The target is a MarR family winged helix-turn-helix transcriptional regulator from Marivivens.

Target sequence: MASPSVGELMTRFGMAAQLFQTRLEAGLAPYGLTIPQMSVLSHLVALAKPLRVTEIARAVEVGQPAVTKMLTKFENAGWVGFITSAEDRRSKAVVATDNGRKLLAEVQQSIFPTLGGFFSEWKSEDLANFSEYLKKVIQLMDDRPQTNI

Starting nanobody, numbered sequentially along the chain: QVQLVESGGGLVQAGGSLRLSCAASGRTFSLLLMGWFRQAQGKEREFVATINLDNGVTYYTNSVKGRFTISRDDATNTVYLQMNSLKPEDTAIYYCAATTEEEVFRFPLFLFYDYWGQGTQVTVSS

Structure prediction before any mutation:
């Protein structure tokens, strides 16, 4: 039995990633969300603190003009709100609203069973090993500076 | 590395109460979120409650609001889940989970927890 080449591995990894993204996009479409938009909302909910546009843009690796456009959409939908500090009037911070948190939870409940179902026949040990190898790959490919502590 | 150890599970009558504990050890200063998940027989693991260790903000799944309370001990790395008015549908293996600010900041597309305990069984009889 021949071991897979690195080229074969890279091909399989790319195909798996593309298929996963396609299914995720399909699951988000009924909610009117793109993957970057879900990522922005997820950051706001998970960090549970006000974030500036610059911080959001860095986290999701999207330019500030695109983030501002997304946040305007989210504000109009009632999913986020803006806070302006008296100390820094030109710097606005963004928070998720209760409706934004409820939307994210609804999206996750709709998507997780479908995408998670692909792994339903996997042994726990195999899932753990696969997750660990994926962490290593992510670490090798991610050249972003780490945050201090 | 962070290690999580749950305790406090057991058998209880419907309407009763249990308190779960989750002790964290290791490099715990980097943790941002700790929470509880549960998995009933034949079902997917589901979110129950979370607490933000920086600001104390809590969030609960709808089915447990008003019945369950997540809390932490400020002096230790222990998180509790007080479960009141228990119902048979609360029967599950309960898992403690935790993640860091860096992990959340880097990749929060799905609510994702890096560290998991072994689980503790909660059985609610009618």
């Amino acid at each position: 039995m021949a071991s897979p080449s690195v080229g074969e591995l890279m091909t399989r990894f790319g195909m798996a990633a593309q298929l996963f993204q396609t299914r995720l996009e399909a699951g988000l479409a009924p909610y009117g969300l793109t993957i970057p938009q879900m990522s922005v909302l997820s950051h706001l909910v998970a960090l549970a603190k006000p974030l500036r546009v610059t911080e959001i843009a860095r986290a999701v690796e999207v330019g500030q003009p695109a983030v501002t456009k997304m946040l305007t959409k989210f504000e109009n939908a009632g999913w986020v709100g803006f806070i302006t500090s008296a100390e820094d009037r030109r710097s606005k911070a963004v928070v998720a609203t209760d409706n934004g948190r409820k939307l994210l939870a609804e999206v996750q409940q709709s998507i997780f069973p479908t995408l998670g179902g692909f792994f339903s026949e996997w042994k726990s040990e195999d899932l753990a090993n696969f997750s660990e190898y994926l962490k290593k790959v992510i670490q090798l490919m991610d050249d972003r500076p780490q945050t201090n502590i | 590395q962070v290690q999580l150890v749950e305790s406090g599970g057991g058998l209880v009558q419907a309407g009763g109460s249990l308190r779960l504990s989750c002790a964290a050890s290791g490099r715990t200063f980097s943790l941002l979120l700790m929470g509880w998940f549960r998995q009933a027989q034949g079902k997917e693991r589901e979110f129950v409650a979370t607490i933000n260790l920086d600001n104390g903000v809590t969030y609960y799944t709808n089915s447990v609001k008003g019945r369950f309370t997540i809390s932490r001990d400020d002096a230790t790395n222990t998180v509790y889940l007080q479960m009141n008015s228990l119902k048979p549908e609360d029967t599950a293996i309960y898992y403690c989970a935790a993640t860091t600010e860096e992990e959340v900041f880097r990749f929060p597309l799905f609510l994702f927890y890096d560290y998991w305990g072994q689980g503790t069984q909660v059985t609610v009889s009618s």

All structures and binding effects here are model predictions, and experiments might show something different.

## Step 1: R106G+L111K

R106G+L111K removes one positive charge from the binder's CDR3 and adds another. The starting design has no reliable pose, so the old contacts are unknown. With both substitutions applied, predicted binding is reduced, and the starting design stays. The variant cannot be placed either, leaving no structural explanation.

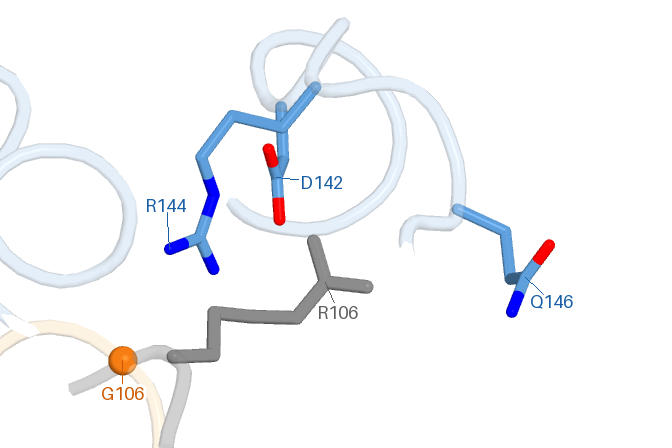
R106G near target D142, R144 and Q146, with the old side chain gray, the new one orange and target residues blue. Each close-up shows one of several predicted models, with close polar atoms joined by dashes; the text goes by what most predictions agree on, which may be fewer bonds.

## Step 2: F105Y+F107Y

F105Y+F107Y adds hydroxyls to two CDR3 rings whose contacts are likewise unknown. What this does to predicted binding is improve it, and both are carried forward. A pose emerges: Y105 lies against target H43, L47, A59 and I149, its backbone hydrogen-bonding to H43, while Y107 meets target I138. Tyrosine may suit partly exposed sites better than phenylalanine.

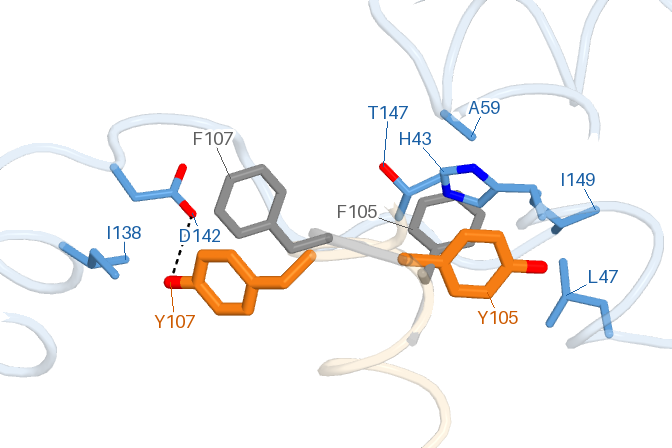
F105Y+F107Y among target H43, L47, A59, I138, D142 and I149.

## Step 3: E103L+Y105R

E103L+Y105R replaces a CDR3 glutamate without a stable partner and the tyrosine lying against target H43, L47, A59 and I149. Owing to the pair, the modelled complex strengthens greatly, and both are kept. R105 retains most of that packing, though close to positively charged target K49, and L103 makes no lasting contact. Binder L33 and N52 now engage target A46, and Y107 reaches target D142. Better overall seating may explain the gain, but neither substitution can be credited alone.

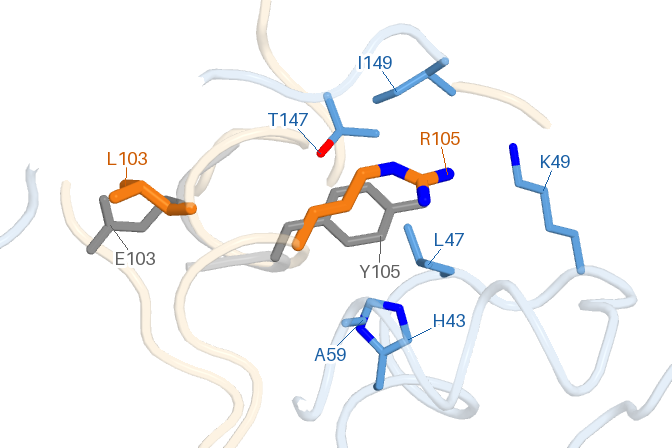
E103L+Y105R with target H43, L47, K49 and I149.

## Step 4: R105Y+F110L

R105Y+F110L restores tyrosine beside target H43 and L47 and removes a ring resting on target L24, M38 and F112. If this is done, the binder is predicted to bind far worse, so neither is kept. The pose shifts, with L110 meeting target F20 and F112. Y105 regains its backbone bond to target H43, but R106 loses its hydrogen bonds to target R144, and Y107 leaves target I138. The loop probably sits less well as a whole.

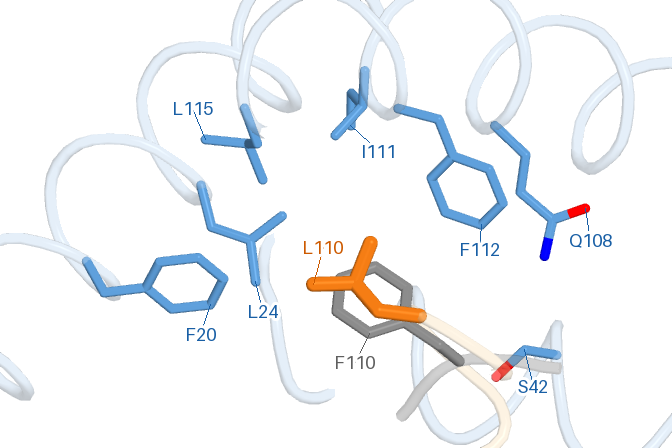
F110L among target F20, L24, S42, Q108 and F112.

## Step 5: S30G+T99I

S30G+T99I changes CDR1 and CDR3 residues that have no consistent target contact. It would seem that this leaves predicted affinity higher, and the variant becomes the best design so far. Neither new residue engages the target, yet binder F110 gains packing against target S42, A46 and L104. An indirect effect on loop shape is plausible.

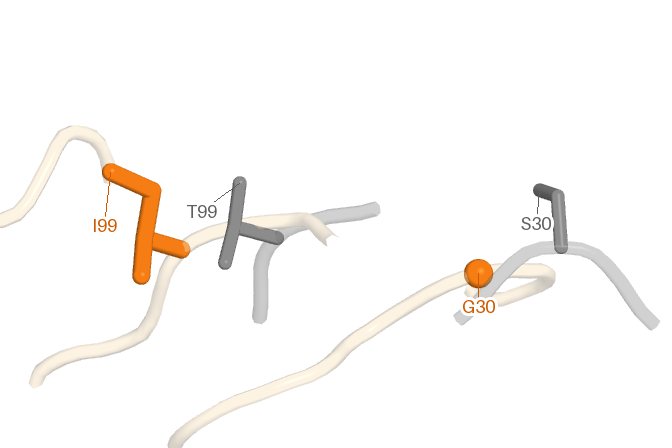
S30G+T99I, with no target residue near enough to draw.

## Step 6: V104G+Y113E

V104G+Y113E removes a side chain nestled against target A46 and L47 and puts an acid where tyrosine grazes target Q108. On this prediction, binding would be much weaker, and the pair is dropped. No dependable pose remains. Glycine may cost both hydrophobic packing and loop rigidity, though the new charge could also contribute.

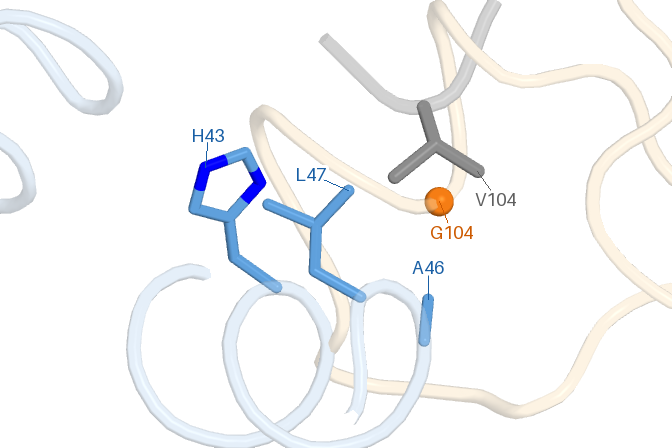
V104G, laid onto the earlier design's pose, with target H43, A46 and L47.

## Step 7: D54G+R105G

Binder D54 brushes target K49, and R105 leans on target L47. With D54G+R105G applied, predicted binding is sharply reduced, and the best design so far stands. The variant has no well-defined placement. Glycines in both CDR2 and CDR3 may loosen loops that grip the same stretch of target.

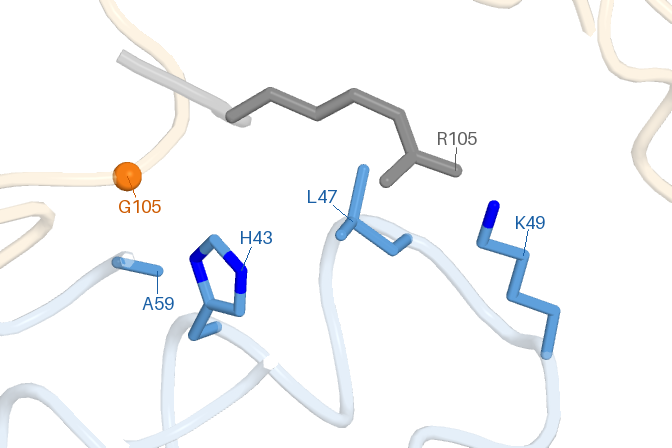
R105G beside target H43, L47, K49 and A59.

## Step 8: L32F+N52H

L32F+N52H enlarges a leucine that skims target A46 and L47 and an asparagine that hydrogen-bonds to their backbone. What this does to computed binding is reduce it greatly, so it is discarded. There is no trustworthy pose to inspect, but histidine probably cannot reproduce asparagine's bonding geometry, and either ring could crowd the site.

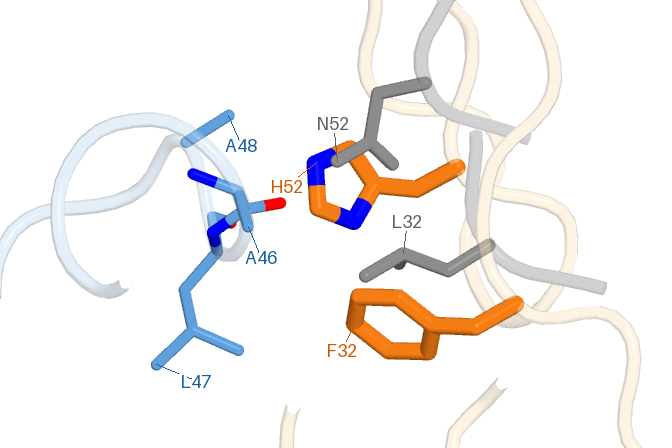
L32F+N52H beside target A46, L47 and A48.

## Step 9: D54Q+L109H

D54Q+L109H neutralizes the aspartate near target K49 and puts a polar ring where leucine contacts target M38 and S39. Owing to these substitutions, the predicted complex weakens markedly, and neither is retained. Q54 finds no steady partner, while H109 touches target I35 and hydrogen-bonds to S39. Despite some new packing elsewhere, binder P108 leaves target H43 and F110 loses its backbone bond to target S42. The new hydrogen bond apparently does not repay that disturbance.

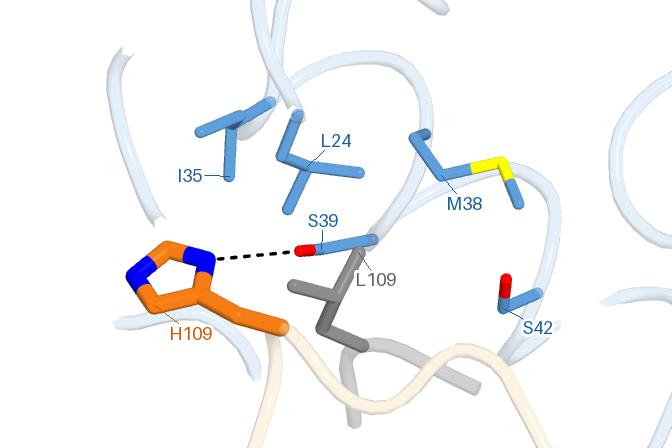
L109H among target L24, I35, M38, S39 and S42.

## Step 10: R106H+L111T

Binder R106 forms a salt bridge with target D142 and hydrogen bonds with R144 and P145, while binder L111 rests on target L24 and M38. If R106H+L111T is made, the nanobody is expected to bind far worse, so the pair is set aside. No convincing pose results. Histidine lacks arginine's reach and dependable charge, and threonine offers less hydrophobic surface, so either could be responsible.

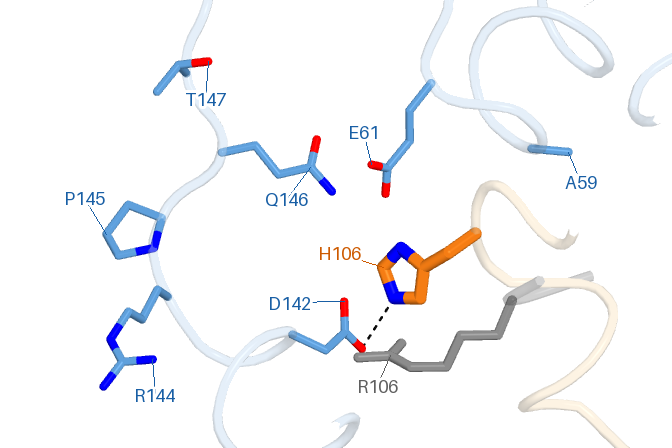
R106H near target E61, D142, R144 and P145.

## Step 11: L32M+L111Y

L32M+L111Y replaces the leucine skimming target A46 and L47 and the one against target L24 and M38. This would seem to leave modelled affinity far lower, and both leucines stay. M32 makes fuller contact with its neighbours, but Y111 lies against target S42 and A46, where binder F110 sat. F110 loses its bond to S42 and meets target F20. The larger ring may force the loop out of register.

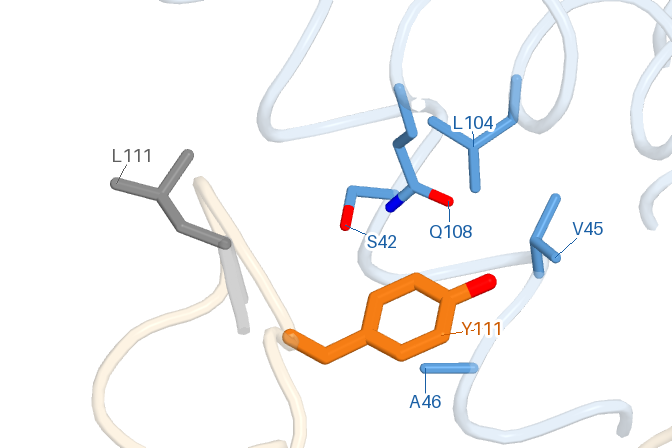
L111Y, with the old binder laid onto the new pose, near target S42, A46, L104 and Q108.

## Step 12: F29S+L103D

F29S+L103D puts polar side chains at two hydrophobic binder positions, neither in sustained contact with the target. On this prediction, the pair would make binding much weaker, and it is not adopted. The new residues also lack partners, but binder F47, F110 and F112 lose packing on target A105, L104 and I111, respectively. Direct contacts do not explain this; the old side chains may support the loops from within.

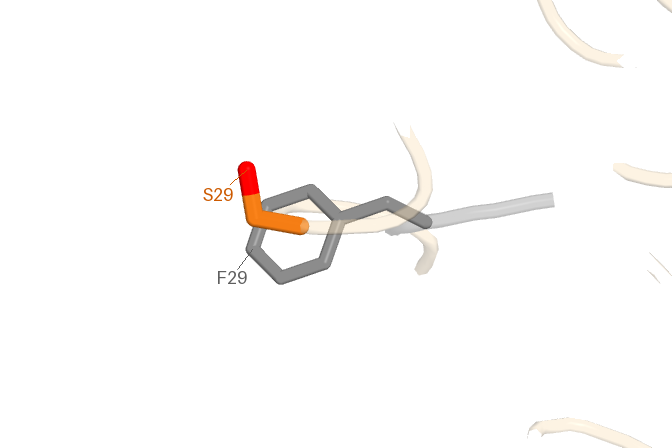
F29S, with no target residue within drawing range.

## Step 13: L33M+R106Q

Binder L33 sits against target A46, and R106 pairs with target D142. With L33M+R106Q applied, expected binding is greatly reduced, leaving the best design so far unchanged. The complex has no reliable geometry. Glutamine cannot form the salt bridge, which fits the histidine result, although methionine may share the blame.

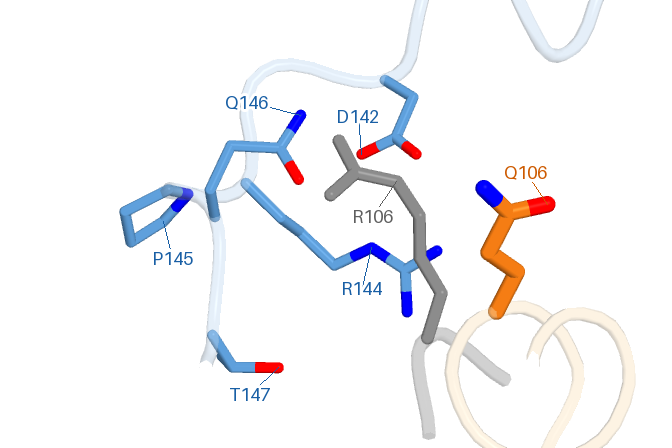
R106Q near target D142, R144, P145 and Q146.

## Step 14: L32N+L109I

L32N+L109I puts an amide at the edge of target A46 and L47 and reshapes the side chain touching target M38 and S39. Its effect on predicted binding is a large reduction, and it is dropped. No clear pose survives. Branching nearer the backbone may distort CDR3, or asparagine may deprive CDR1 of hydrophobic support.

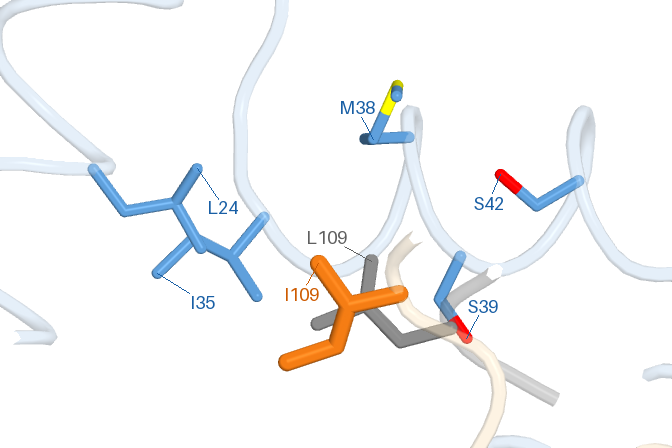
L109I among target L24, I35, M38 and S39.

## Step 15: V104H+Y107F

V104H+Y107F replaces the valine against target A46 and L47 and takes the hydroxyl from a tyrosine that hydrogen-bonds to target D142. Owing to the pair, the computed complex weakens severely, and neither is kept. With no credible pose, crowding at binder position 104 and loss of the D142 bond are only likely explanations.

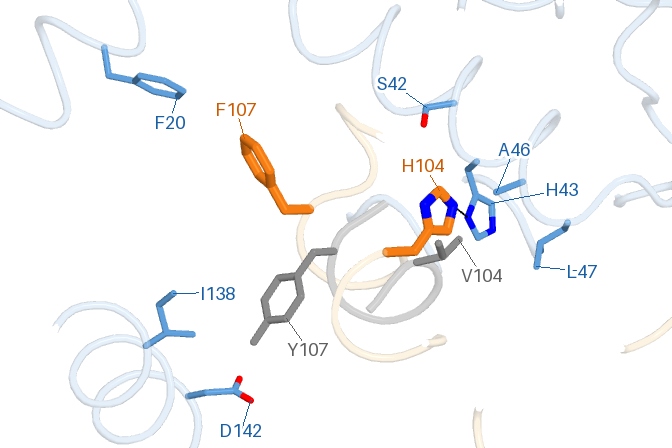
V104H+Y107F with target H43, A46, L47, I138 and D142.

## Step 16: D54G+V104I

D54G+V104I removes the aspartate grazing target K49 and adds one carbon to the valine against target A46 and L47. If both are made, the binder is predicted to bind far worse, so they are discarded. Its placement becomes uncertain. The valine site may be tightly sized, but D54 could matter too, since every variant replacing it fares poorly.

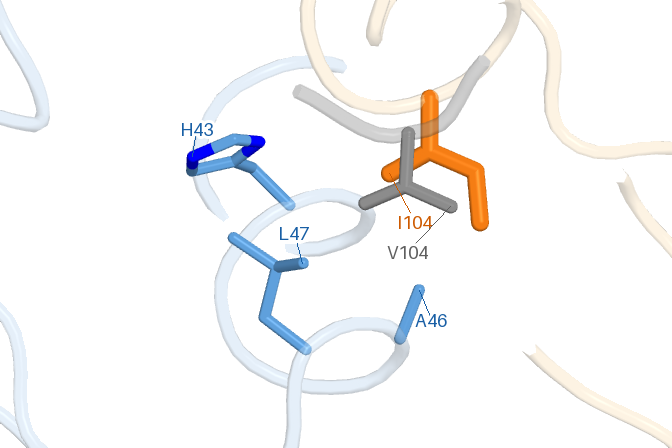
V104I beside target H43, A46 and L47.

## The resulting design

The overall best comes from step 5, carries S30G+T99I+E103L+F105R+F107Y, and is predicted to bind far better than the start, with a confidently modelled interface.

Final sequence: QVQLVESGGGLVQAGGSLRLSCAASGRTFGLLLMGWFRQAQGKEREFVATINLDNGVTYYTNSVKGRFTISRDDATNTVYLQMNSLKPEDTAIYYCAAITEELVRRYPLFLFYDYWGQGTQVTVSS

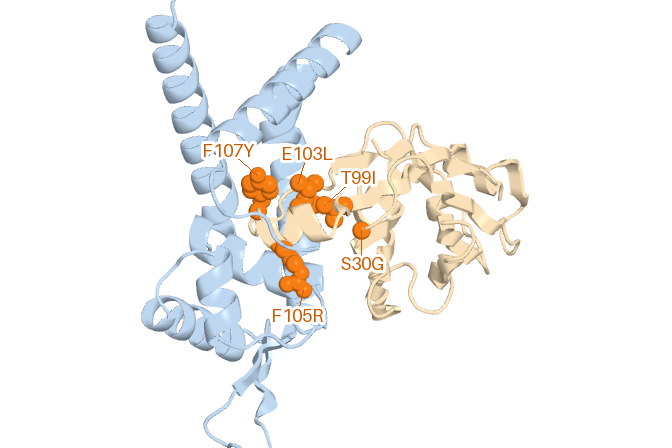
The whole final complex, with the target pale blue, the binder pale orange and side chains that differ from the start as orange spheres.

## What this target wants

The predictions favor a hydrophobic CDR3 laid against the target's helices. Binder V104 fits against target A46 and L47, L109 and L111 flank target M38, and F110 meets target S42, A46 and L104. Binder P108 and F112 extend this surface, and backbone hydrogen bonds to target S42, H43 and Q108 secure the loop.

Around target D142, they favor arginine at binder position 106 for a salt bridge and tyrosine at 107 for a hydrogen bond. In CDR2, the small amides N52 and N55 bond to the target backbone from A46 to A48, while Y59 covers target D98, R101 and K102. Binder L103 with R105, and G30 with I99, appear to help largely indirectly.

Because substitutions come in pairs, individual preferences remain inferences. The predictions argue against resizing V104, replacing the leucines at 32, 109 and 111, removing R106's charge or F110's ring, and putting polar residues at 29 and 103 together. They favor preserving the loop's overall fit over gaining an isolated new contact.